User: I'd like to understand what makes a small binder better against a PspA/IM30 family protein, a bacterial family linked to membrane maintenance. The target chain, possibly one domain of the protein, is: MGLIDRFSNVTRAKMSKVLDRFEDPAEQLDYAHEKLREEKKKVDIAVRDSIAAKNLKKRELNESQKKVASVHEKALGYRKRALALEEKLPELEGAKSEKAELQVEQLNSAATQLIEEENRTKERIPMLQQSVAGMEAKVRALKDKQVDLTAKIQRFADKRTDLKSDYAMAKASKRVNDALSGIDGEIGDVDLTVQRMTEKIRMEEAKAEASAELGTAAGAGTADLDMSDIERELSTSDSLSSLDDELKEK
The starting design, a 63-residue minibinder, is: DDEDELTEDEIDEIVDEVRETAGIDEESAFAYLLLALMFSPDPEDSYEEILEKVQELVEEFEQ

Backbone model:
């Protein structure tokens, strides 16, 4: 990797600047992630189709190789029969000799035709071999792309989670800062970020309690769920759905 | 340092160029910009290098 971490602070800053253009950066990150998944699906299909095409061509090669062997064996058989009959020719006379000579010629002619067929088939085999090799190279390239996309999808998913969390924290800090600026106006220190987040959480809790008091017939379970969700939102714990809820509240 | 940052004008220019050239919508163009930034880890990439990487992704993914 060029730098120690491919997702450098400069890269994060550039991505954050693009994400600032959106009211819902989490949705845009999800959309970008879906583009990767769509391309992965296309590559998965391309891998499958390329393997099928290669296998069909390899069957054609195998069939041609078998035909060469089969035709060669048959030609050899005809030639052996012709030679055996030639060995007997001196013992034959008259019509039998003429018939045997005709049979020898017919057997040799059939063997010659099979050898010509063998040679025509052999001439195609190098071209088929080259085609299979080219298809195998394409399969390897597509599988390499498949592996690369799989890794990119995972890295993006990991960083998407980090970016969603970071953006939720920044948005919450902005809301707290806006509320605090109406009180004092001189608070802008990074060290106040935790205080800003605490105030925002208390404000969201108060809003939820006020909604319950205004008689929304909603059960106490909704309020308890909101408190649970807030505590989960304060931790880097295990729920990606909590992250989405955090971004919506910001 | 300052040369490594994307300005809002540069972001708009990349998105507009990609939309016009590839005929894709704005949301897709932004998505490809995010992917290009994430997978092209050279922090010194200029605006033009970033645009080129976005265009490569679009060509690869959209065709």
């Amino acid at each position: 990797m060029g730098l120690i971490d491919r997702f450098s602070n400069v890269t994060r800053a550039k991505m954050s600047k693009v994400l600032d253009r959106f009211e819902d950066p989490a949705e845009q990150l999800d959309y970008a992630h879906e583009k990767l998944r769509e391309e992965k699906k296309k590559v998965d299909i391309a891998v499958r189709d390329s393997i099928a095409a290669k296998n069909l061509k390899k069957r054609e090669l195998n069939e041609s190789q078998k035909k060469v062997a089969s035709v060669h064996e048959k030609a050899l058989g005809y030639r052996k029969r012709a030679l055996a009959l030639e060995e007997k020719l001196p013992e034959l006379e008259g019509a039998k000799s003429e018939k045997a000579e005709l049979q020898v010629e017919q057997l040799n002619s059939a063997a010659t035709q099979l050898i010509e067929e063998e040679n025509r088939t052999k001439e195609r085999i190098p071209m088929l071999q080259q085609s299979v090799a080219g298809m195998e190279a394409k399969v390897r390239a597509l599988k390499d792309k498949q592996v690369d996309l799989t890794a990119k999808i995972q890295r993006f998913a990991d960083k998407r989670t980090d970016l969603k969390s970071d953006y939720a924290m920044a948005k919450a800090s902005k809301r707290v800062n806006d509320a605090l600026s109406g009180i004092d106006g001189e608070i802008g220190d990074v060290d106040l970020t935790v205080q800003r987040m605490t105030e925002k959480i208390r404000m969201e809790e108060a809003k939820a309690e006020a909604s319950a008091e205004l008689g929304t017939a909603a059960g106490a379970g909704t309020a308890d769920l909101d408190m649970s969700d807030i505590e989960r939102e304060l931790s880097t714990s295990d729920s990606l759905s909590s992250l989405d809820d955090e971004l919506k509240e910001k | 340092d300052d040369e490594d940052e994307l300005t809002e004008d540069e972001i708009d220019e990349i998105v507009d160029e990609v939309r016009e050239t590839a005929g894709i919508d704005e949301e897709s163009a932004f998505a490809y910009l995010l992917l290009a930034l994430m997978f092209s880890p050279d922090p010194e990439d200029s605006y033009e290098e970033i645009l080129e990487k976005v265009q490569e992704l679009v060509e690869e993914f959209e065709q």
How does it sit on the target?

Reply: First, a caution: the complexes are predicted and the binding effects are judged from those models, so nothing here is measured, and whether any design really binds is unknown. In the starting model, the binder's second helix lies along the target's helices. Its Leu34, Leu35, Leu37, Met38 and Phe39 meet a greasy surface that includes the target's Met15, Val18, Leu19, Leu36 and Phe156. Around that core, acidic binder residues face basic target ones: Asp12 pairs with Arg21, Glu60 with Lys145 and Glu62 with Lys35. The loop residues Asp4, Leu6 and Pro43 add backbone hydrogen bonds to target lysines. Each edit is tried on the template, meaning the best design so far.

User: Trial 1 is L35V, in the middle of that second helix. What does trimming the leucine do?

Reply: Predicted binding is reduced, so the template stays as it was. Leu35 packs on the target's Ala32, Leu36 and Phe156, while Val35 keeps only Leu36. The likely reason is size: valine is shorter and fills less of this greasy pocket. The backbone hydrogen bond from the binder's Asp4 to Lys14 also disappears.

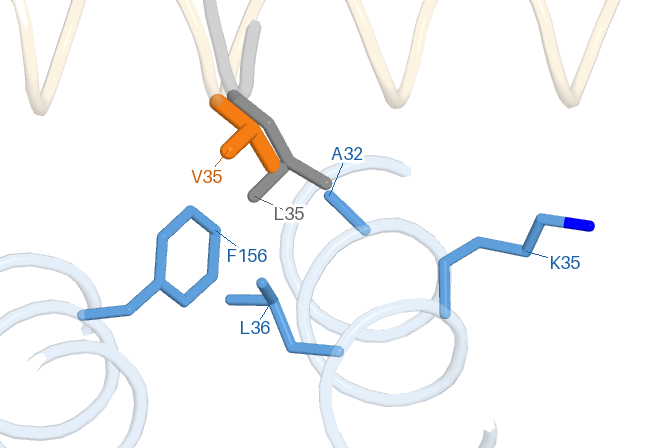
L35V near the target's Ala32, Lys35, Leu36 and Phe156, with the old side chain in gray, the new one in orange and the target's residues in blue. The close-ups each come from a single predicted structure, whose polar contacts are dashed; the text goes by what most predictions agree on, which may be fewer bonds.

User: Trial 2 turns to the first helix with E8D. The charge is the same and the side chain is shorter. Does that matter?

Reply: Predicted binding is unchanged, and the edit is not carried forward. Glu8 makes only slight contact with the target's Lys17 and Arg21, whereas Asp8 forms a salt bridge with Lys17. Elsewhere, Asp4 loses its backbone hydrogen bond to Lys14, and Glu60 no longer packs on Lys145. Those losses may offset the new salt bridge.

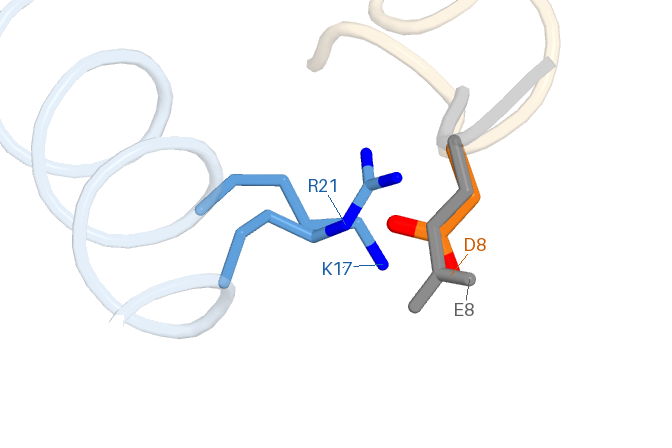
E8D beside the target's Lys17 and Arg21.

User: Trial 3 makes two edits in the second helix, Y32K/L34E. What happens when both become charged?

Reply: This pair is predicted to weaken binding greatly, and the template is kept. Tyr32 packs on the target's Lys35, and Leu34 packs on Met15, Val18 and Leu19. The variant's placement is too uncertain for its new contacts to be read. A plausible reason is that charge suits this surface poorly, since Glu34 would face greasy residues and Lys32 would sit near another lysine. The trial can't divide the blame between them.

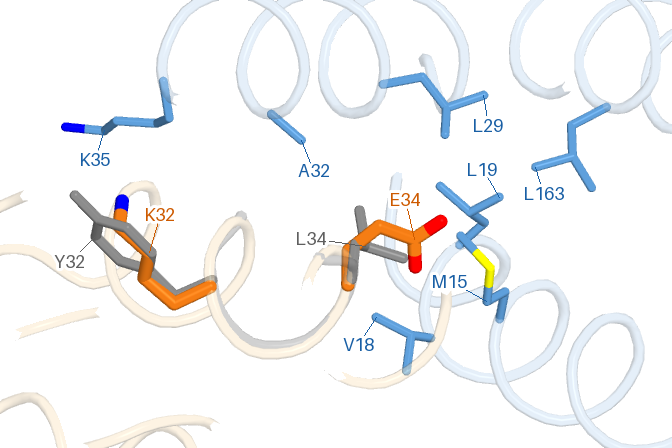
Y32K/L34E laid onto the earlier design's pose, near the target's Met15, Val18, Leu19, Leu29, Ala32, Lys35 and Leu163.

User: Trial 4 is D4E/S28E, one edit in the N-terminal loop and one early in the second helix. How does it fare?

Reply: It is predicted to bind more weakly, so neither edit is kept. Asp4 gives a backbone hydrogen bond to the target's Lys14, and Glu4 only grazes that lysine. Ser28 hydrogen-bonds to Tyr31 and Lys35. Glu28 instead packs on Tyr31 and forms a salt bridge with Lys35. Pro43's backbone hydrogen bond to Lys14 is lost as well. The new salt bridge evidently doesn't make up for the whole change, but the contacts don't show which edit costs more.

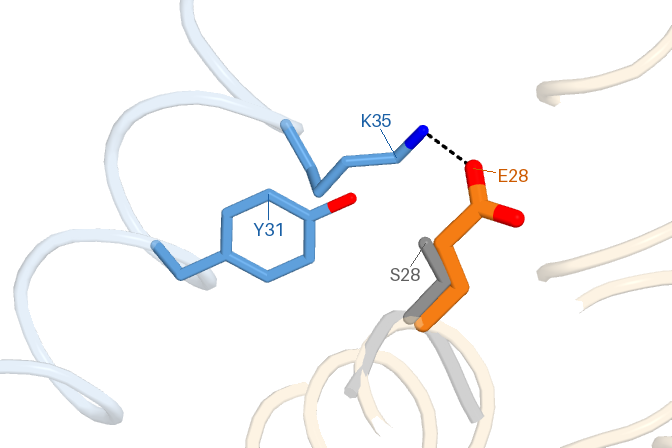
S28E beside the target's Tyr31 and Lys35.

User: Trial 5 is E27R, at the start of the second helix, which reverses the charge. What does the model say?

Reply: Predicted binding is improved, and E27R joins the template. The binder's Glu27 sits close to the target's own Glu27, so two negative charges face each other. Arg27 forms a salt bridge with that glutamate, while keeping the packing on Tyr31 and the backbone hydrogen bond to Gln28. Turning a repulsion into an attraction is the likely reason. The gain comes even though Asp4's backbone hydrogen bond to Lys14 is lost.

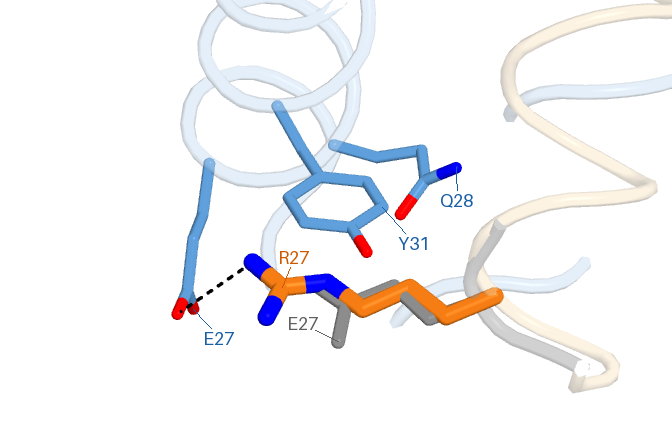
E27R facing the target's Glu27, Gln28 and Tyr31.

User: With Arg27 in the template, trial 6 is L6I/E60D, in the N-terminal loop and the third helix. Both are conservative. Any effect?

Reply: None to speak of: predicted affinity is about the same, and the template doesn't change. Ile6 still packs on the target's Lys14 but loses Leu6's backbone hydrogen bond to Lys17. Glu60 packs on Lys145 and pairs with it, though it also sits near the like-charged Glu39. The shorter Asp60 scarcely reaches either one. Perhaps losing the attraction and easing the repulsion roughly cancel.

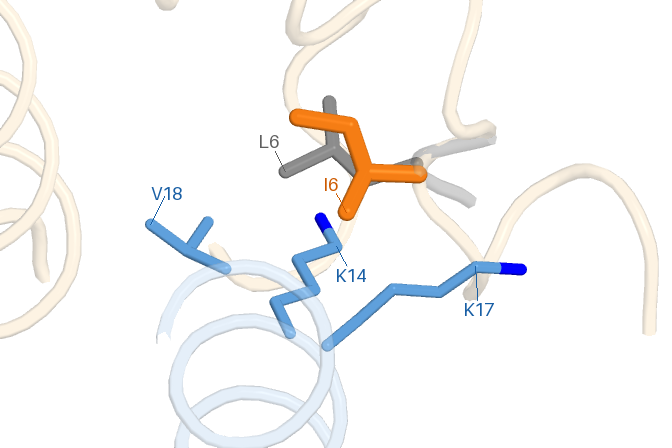
L6I near the target's Lys14, Lys17 and Val18.

User: Trial 7 brings back E8D, now on the template carrying Arg27. Does the new background change the answer?

Reply: No, predicted binding is again unchanged, and Glu8 remains. Glu8 only brushes the target's Arg21 here, and Asp8 once more forms a salt bridge with Lys17. In exchange, Leu6 loses its backbone hydrogen bond to Lys17, and Pro43 stops packing on Phe7. Either acid seems to be tolerated beside these basic residues.

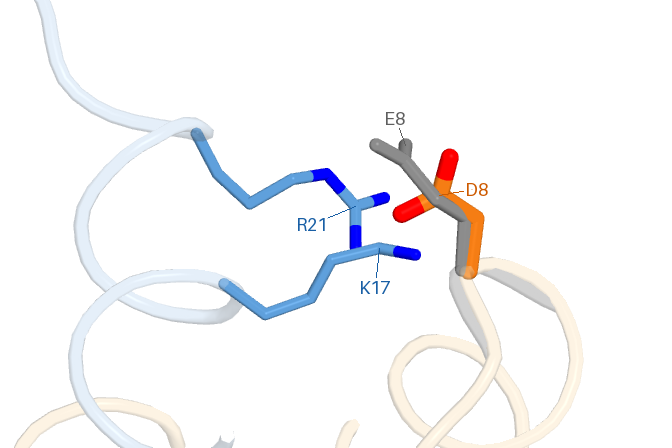
E8D on the Arg27 template, beside the target's Lys17 and Arg21.

User: Trial 8 returns to position 35 with L35P. How does proline do there?

Reply: It is predicted to weaken binding, so Leu35 stays. Pro35 still packs on the target's Leu36 and Phe156 but loses Ala32. Phe39 also loses its packing on Leu36, although Ala31 and Tyr32 pick up new contacts. Proline fits poorly in the middle of a helix, which probably matters more than the single contact lost at this position.

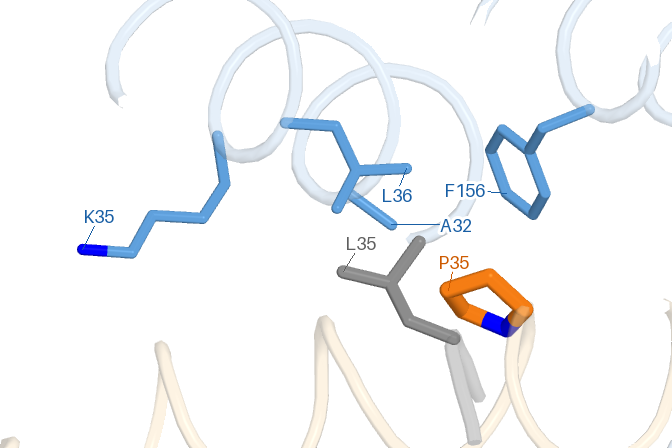
L35P near the target's Ala32, Lys35, Leu36 and Phe156.

User: Trial 9 is D12P/E62K, which removes an acid from the first helix and reverses one in the third. What follows?

Reply: Predicted affinity is lower, and the template stands. Asp12 has a salt bridge with the target's Arg21, while Pro12 merely packs against it. Glu62 has one with Lys35, while Lys62 has no steady contact with the target. Losing two opposite-charge pairs is a reasonable explanation, though the two edits can't be weighed separately.

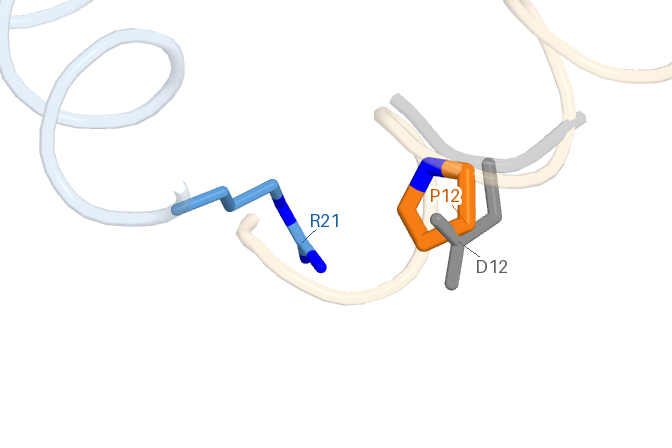
D12P beside the target's Arg21.

User: Trial 10 is E5R/R27Q, so a loop acid becomes basic and Arg27 becomes neutral. Is that tolerated?

Reply: Not well: the pair is predicted to bind more weakly, and Arg27 is retained. Glu5 packs on the target's Lys14 and pairs with its charge, but Arg5 only packs there. Gln27 keeps the backbone hydrogen bond to Gln28 and the packing on Tyr31, yet gives up the salt bridge with Glu27. Again, the loss of charge pairing is the likely reason, shared in unknown proportion.

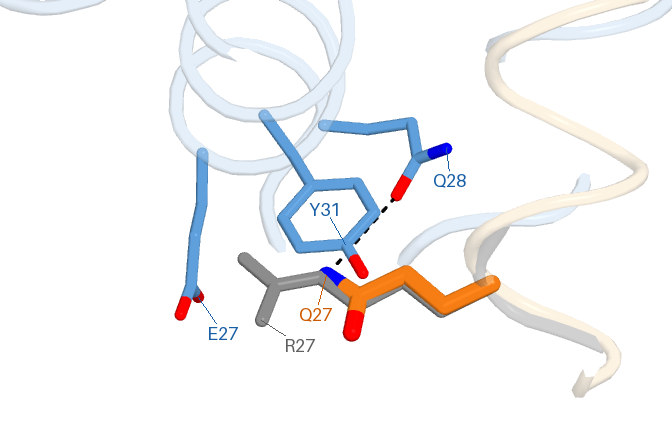
R27Q near the target's Glu27, Gln28 and Tyr31.

User: Trial 11 is A31L, which puts a larger greasy residue in the second helix. Does the extra bulk help?

Reply: Predicted binding is greatly reduced, and Ala31 is kept. Ala31 packs on the target's Tyr31 and Ala32, and Leu31 adds Lys35 to those. Nearby, however, Arg27 loses its salt bridge with Glu27, and Ser28 loses its hydrogen bonds to Tyr31 and Lys35. The larger side chain probably crowds a tight spot and disturbs its neighbors.

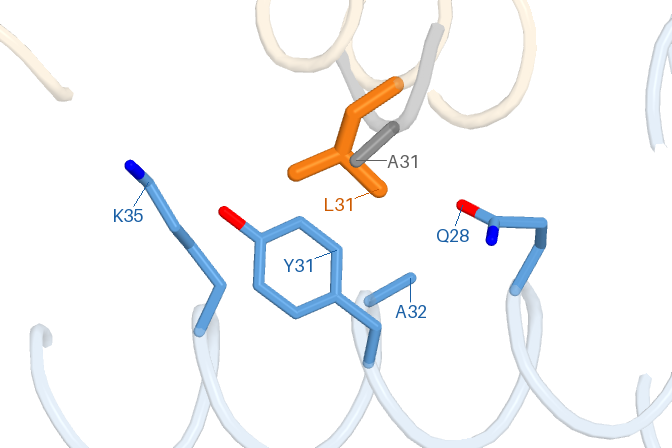
A31L near the target's Gln28, Tyr31, Ala32 and Lys35.

User: Trial 12 is E8K/F39H, a charge reversal in the first helix and a smaller, more polar ring late in the second. What happens?

Reply: This variant is predicted to bind far more weakly, and the template is unchanged. Phe39 packs on the target's Leu36, Lys152, Arg155 and Phe156, whereas His39 packs on Lys159 and Asp162. Lys8, like Glu8, hardly meets Arg21. The whole pose shifts, so the contacts can't be compared one for one. Losing a large greasy ring could contribute, but neither edit is isolated.

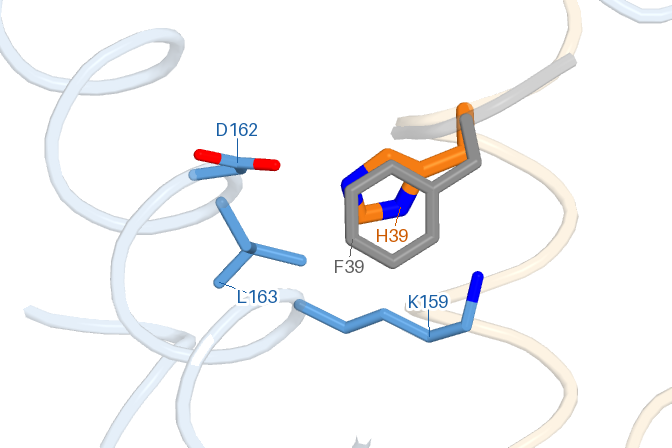
F39H near the target's Lys159, Asp162 and Leu163, with the old binder laid onto the new pose.

User: Trial 13 is F30R/L37I, both in the second helix. One edit swaps a greasy ring for a charge, and the other only reshapes a greasy side chain. Which way does it go?

Reply: The pair is predicted to strengthen binding, and both edits enter the template. Phe30 packs on the target's Val18, Arg21 and Phe22, while Arg30 packs on Phe22 and Gln28. Ile37 keeps Leu37's packing on Lys14 and Met15. Around them, Glu8 and Ile11 now pack on Arg21, and Leu34 reaches Phe22, though Pro43 loses Phe7. Those added contacts may explain the gain, but the trial doesn't show which edit brings it.

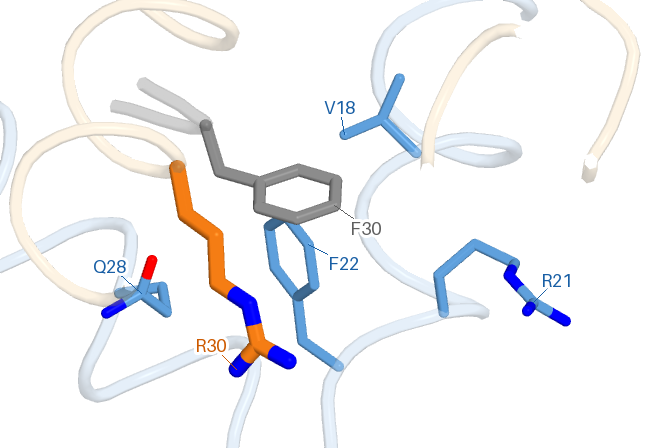
F30R near the target's Val18, Arg21, Phe22 and Gln28.

User: With Arg30 and Ile37 now in the template, trial 14 is I37Y/F61H, in the second and third helices. How does that pair do?

Reply: Predicted affinity is much lower, so both edits are dropped. Tyr37 packs on the target's Thr11, Met15 and Val18 but leaves Lys14. Phe61 packs on Lys35, Leu36 and Glu39 and gives a backbone hydrogen bond to Lys42, while His61 keeps only Glu39. Farther away, Glu8 loses its salt bridge with Arg21. The smaller, more polar His61 may account for part of the loss, but Tyr37 can't be cleared.

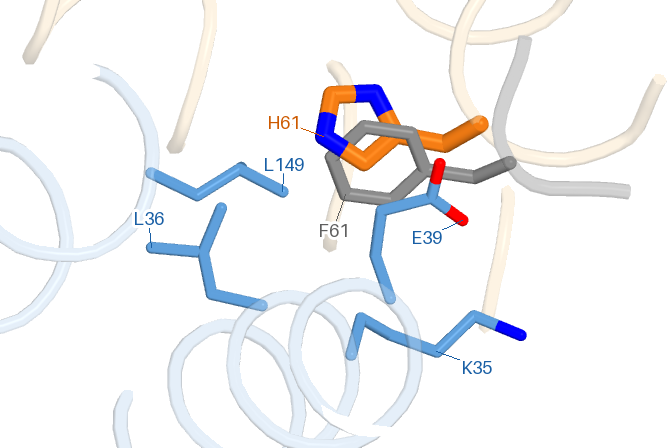
F61H near the target's Lys35, Leu36, Glu39 and Leu149.

User: Trial 15 is E60P, in the third helix. What does proline do at that position?

Reply: Predicted binding is reduced, and Glu60 stays. Glu60 packs on the target's Lys145 and forms a salt bridge with it, while Pro60 barely meets Lys145 or Glu39. Asp60 also gave up that salt bridge, in a pair with no predicted cost, so the lost charge may not be the whole story. Proline's poor fit within a helix is a likely factor.

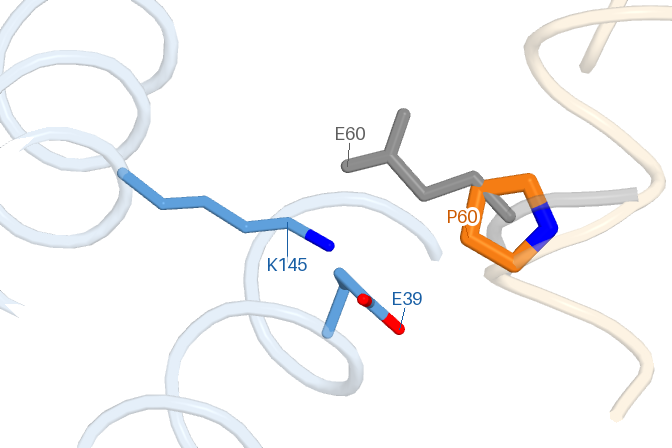
E60P near the target's Glu39 and Lys145.

User: Where does the template end up?

Reply: The overall best is the design from trial 13, which carries E27R, F30R and L37I. Its predicted binding is much improved over the starting design, and its interface is modelled with confidence. Its sequence is: DDEDELTEDEIDEIVDEVRETAGIDERSARAYLLLAIMFSPDPEDSYEEILEKVQELVEEFEQ

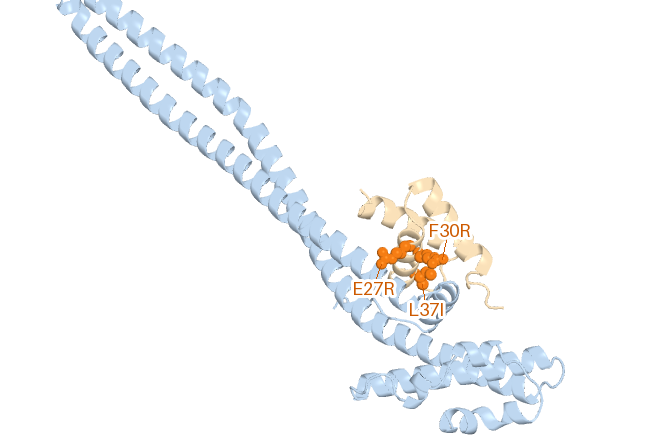
The whole final complex, with the target in pale blue, the binder in pale orange and the side chains of E27R, F30R and L37I as orange spheres.

User: So what does this target want from a binder?

Reply: The predictions favor a greasy core ringed by well-matched charges. In the second helix, Leu35 is the clearest case: both valine and proline lower predicted affinity, so a full-sized leucine suits the patch formed by the target's Ala32, Leu36 and Phe156. Leu34, Met38 and Phe39 fill the same surface, and Phe61 extends it from the third helix. Polar replacements at 34, 39 and 61 all fall in variants that do much worse, but always beside a second edit, so keeping these residues greasy is sensible rather than proven. Position 37 accepts isoleucine in an improved pair, while tyrosine there appears in a poor one.

Small size matters at Ala31, where leucine alone is predicted to be very costly. Ser28 is best left alone, though its one replacement came with another edit.

For charge, match the target residue opposite. Arginine at 27 answers the target's Glu27, and that gain is isolated. Acids at 5, 12 and 62 face lysines or Arg21, and variants that remove them do worse, though always in pairs. Position 8 takes either acid equally well. Position 60 is less strict about its acid, but proline is unfavorable there. Arginine at 30 belongs to an improved pair, so its own share is unknown.

What to avoid, then, is proline within the helices, like charges face to face, polar groups in the greasy core and extra bulk at Ala31. A new contact is no guarantee either: several variants gain one and are still predicted to bind more weakly.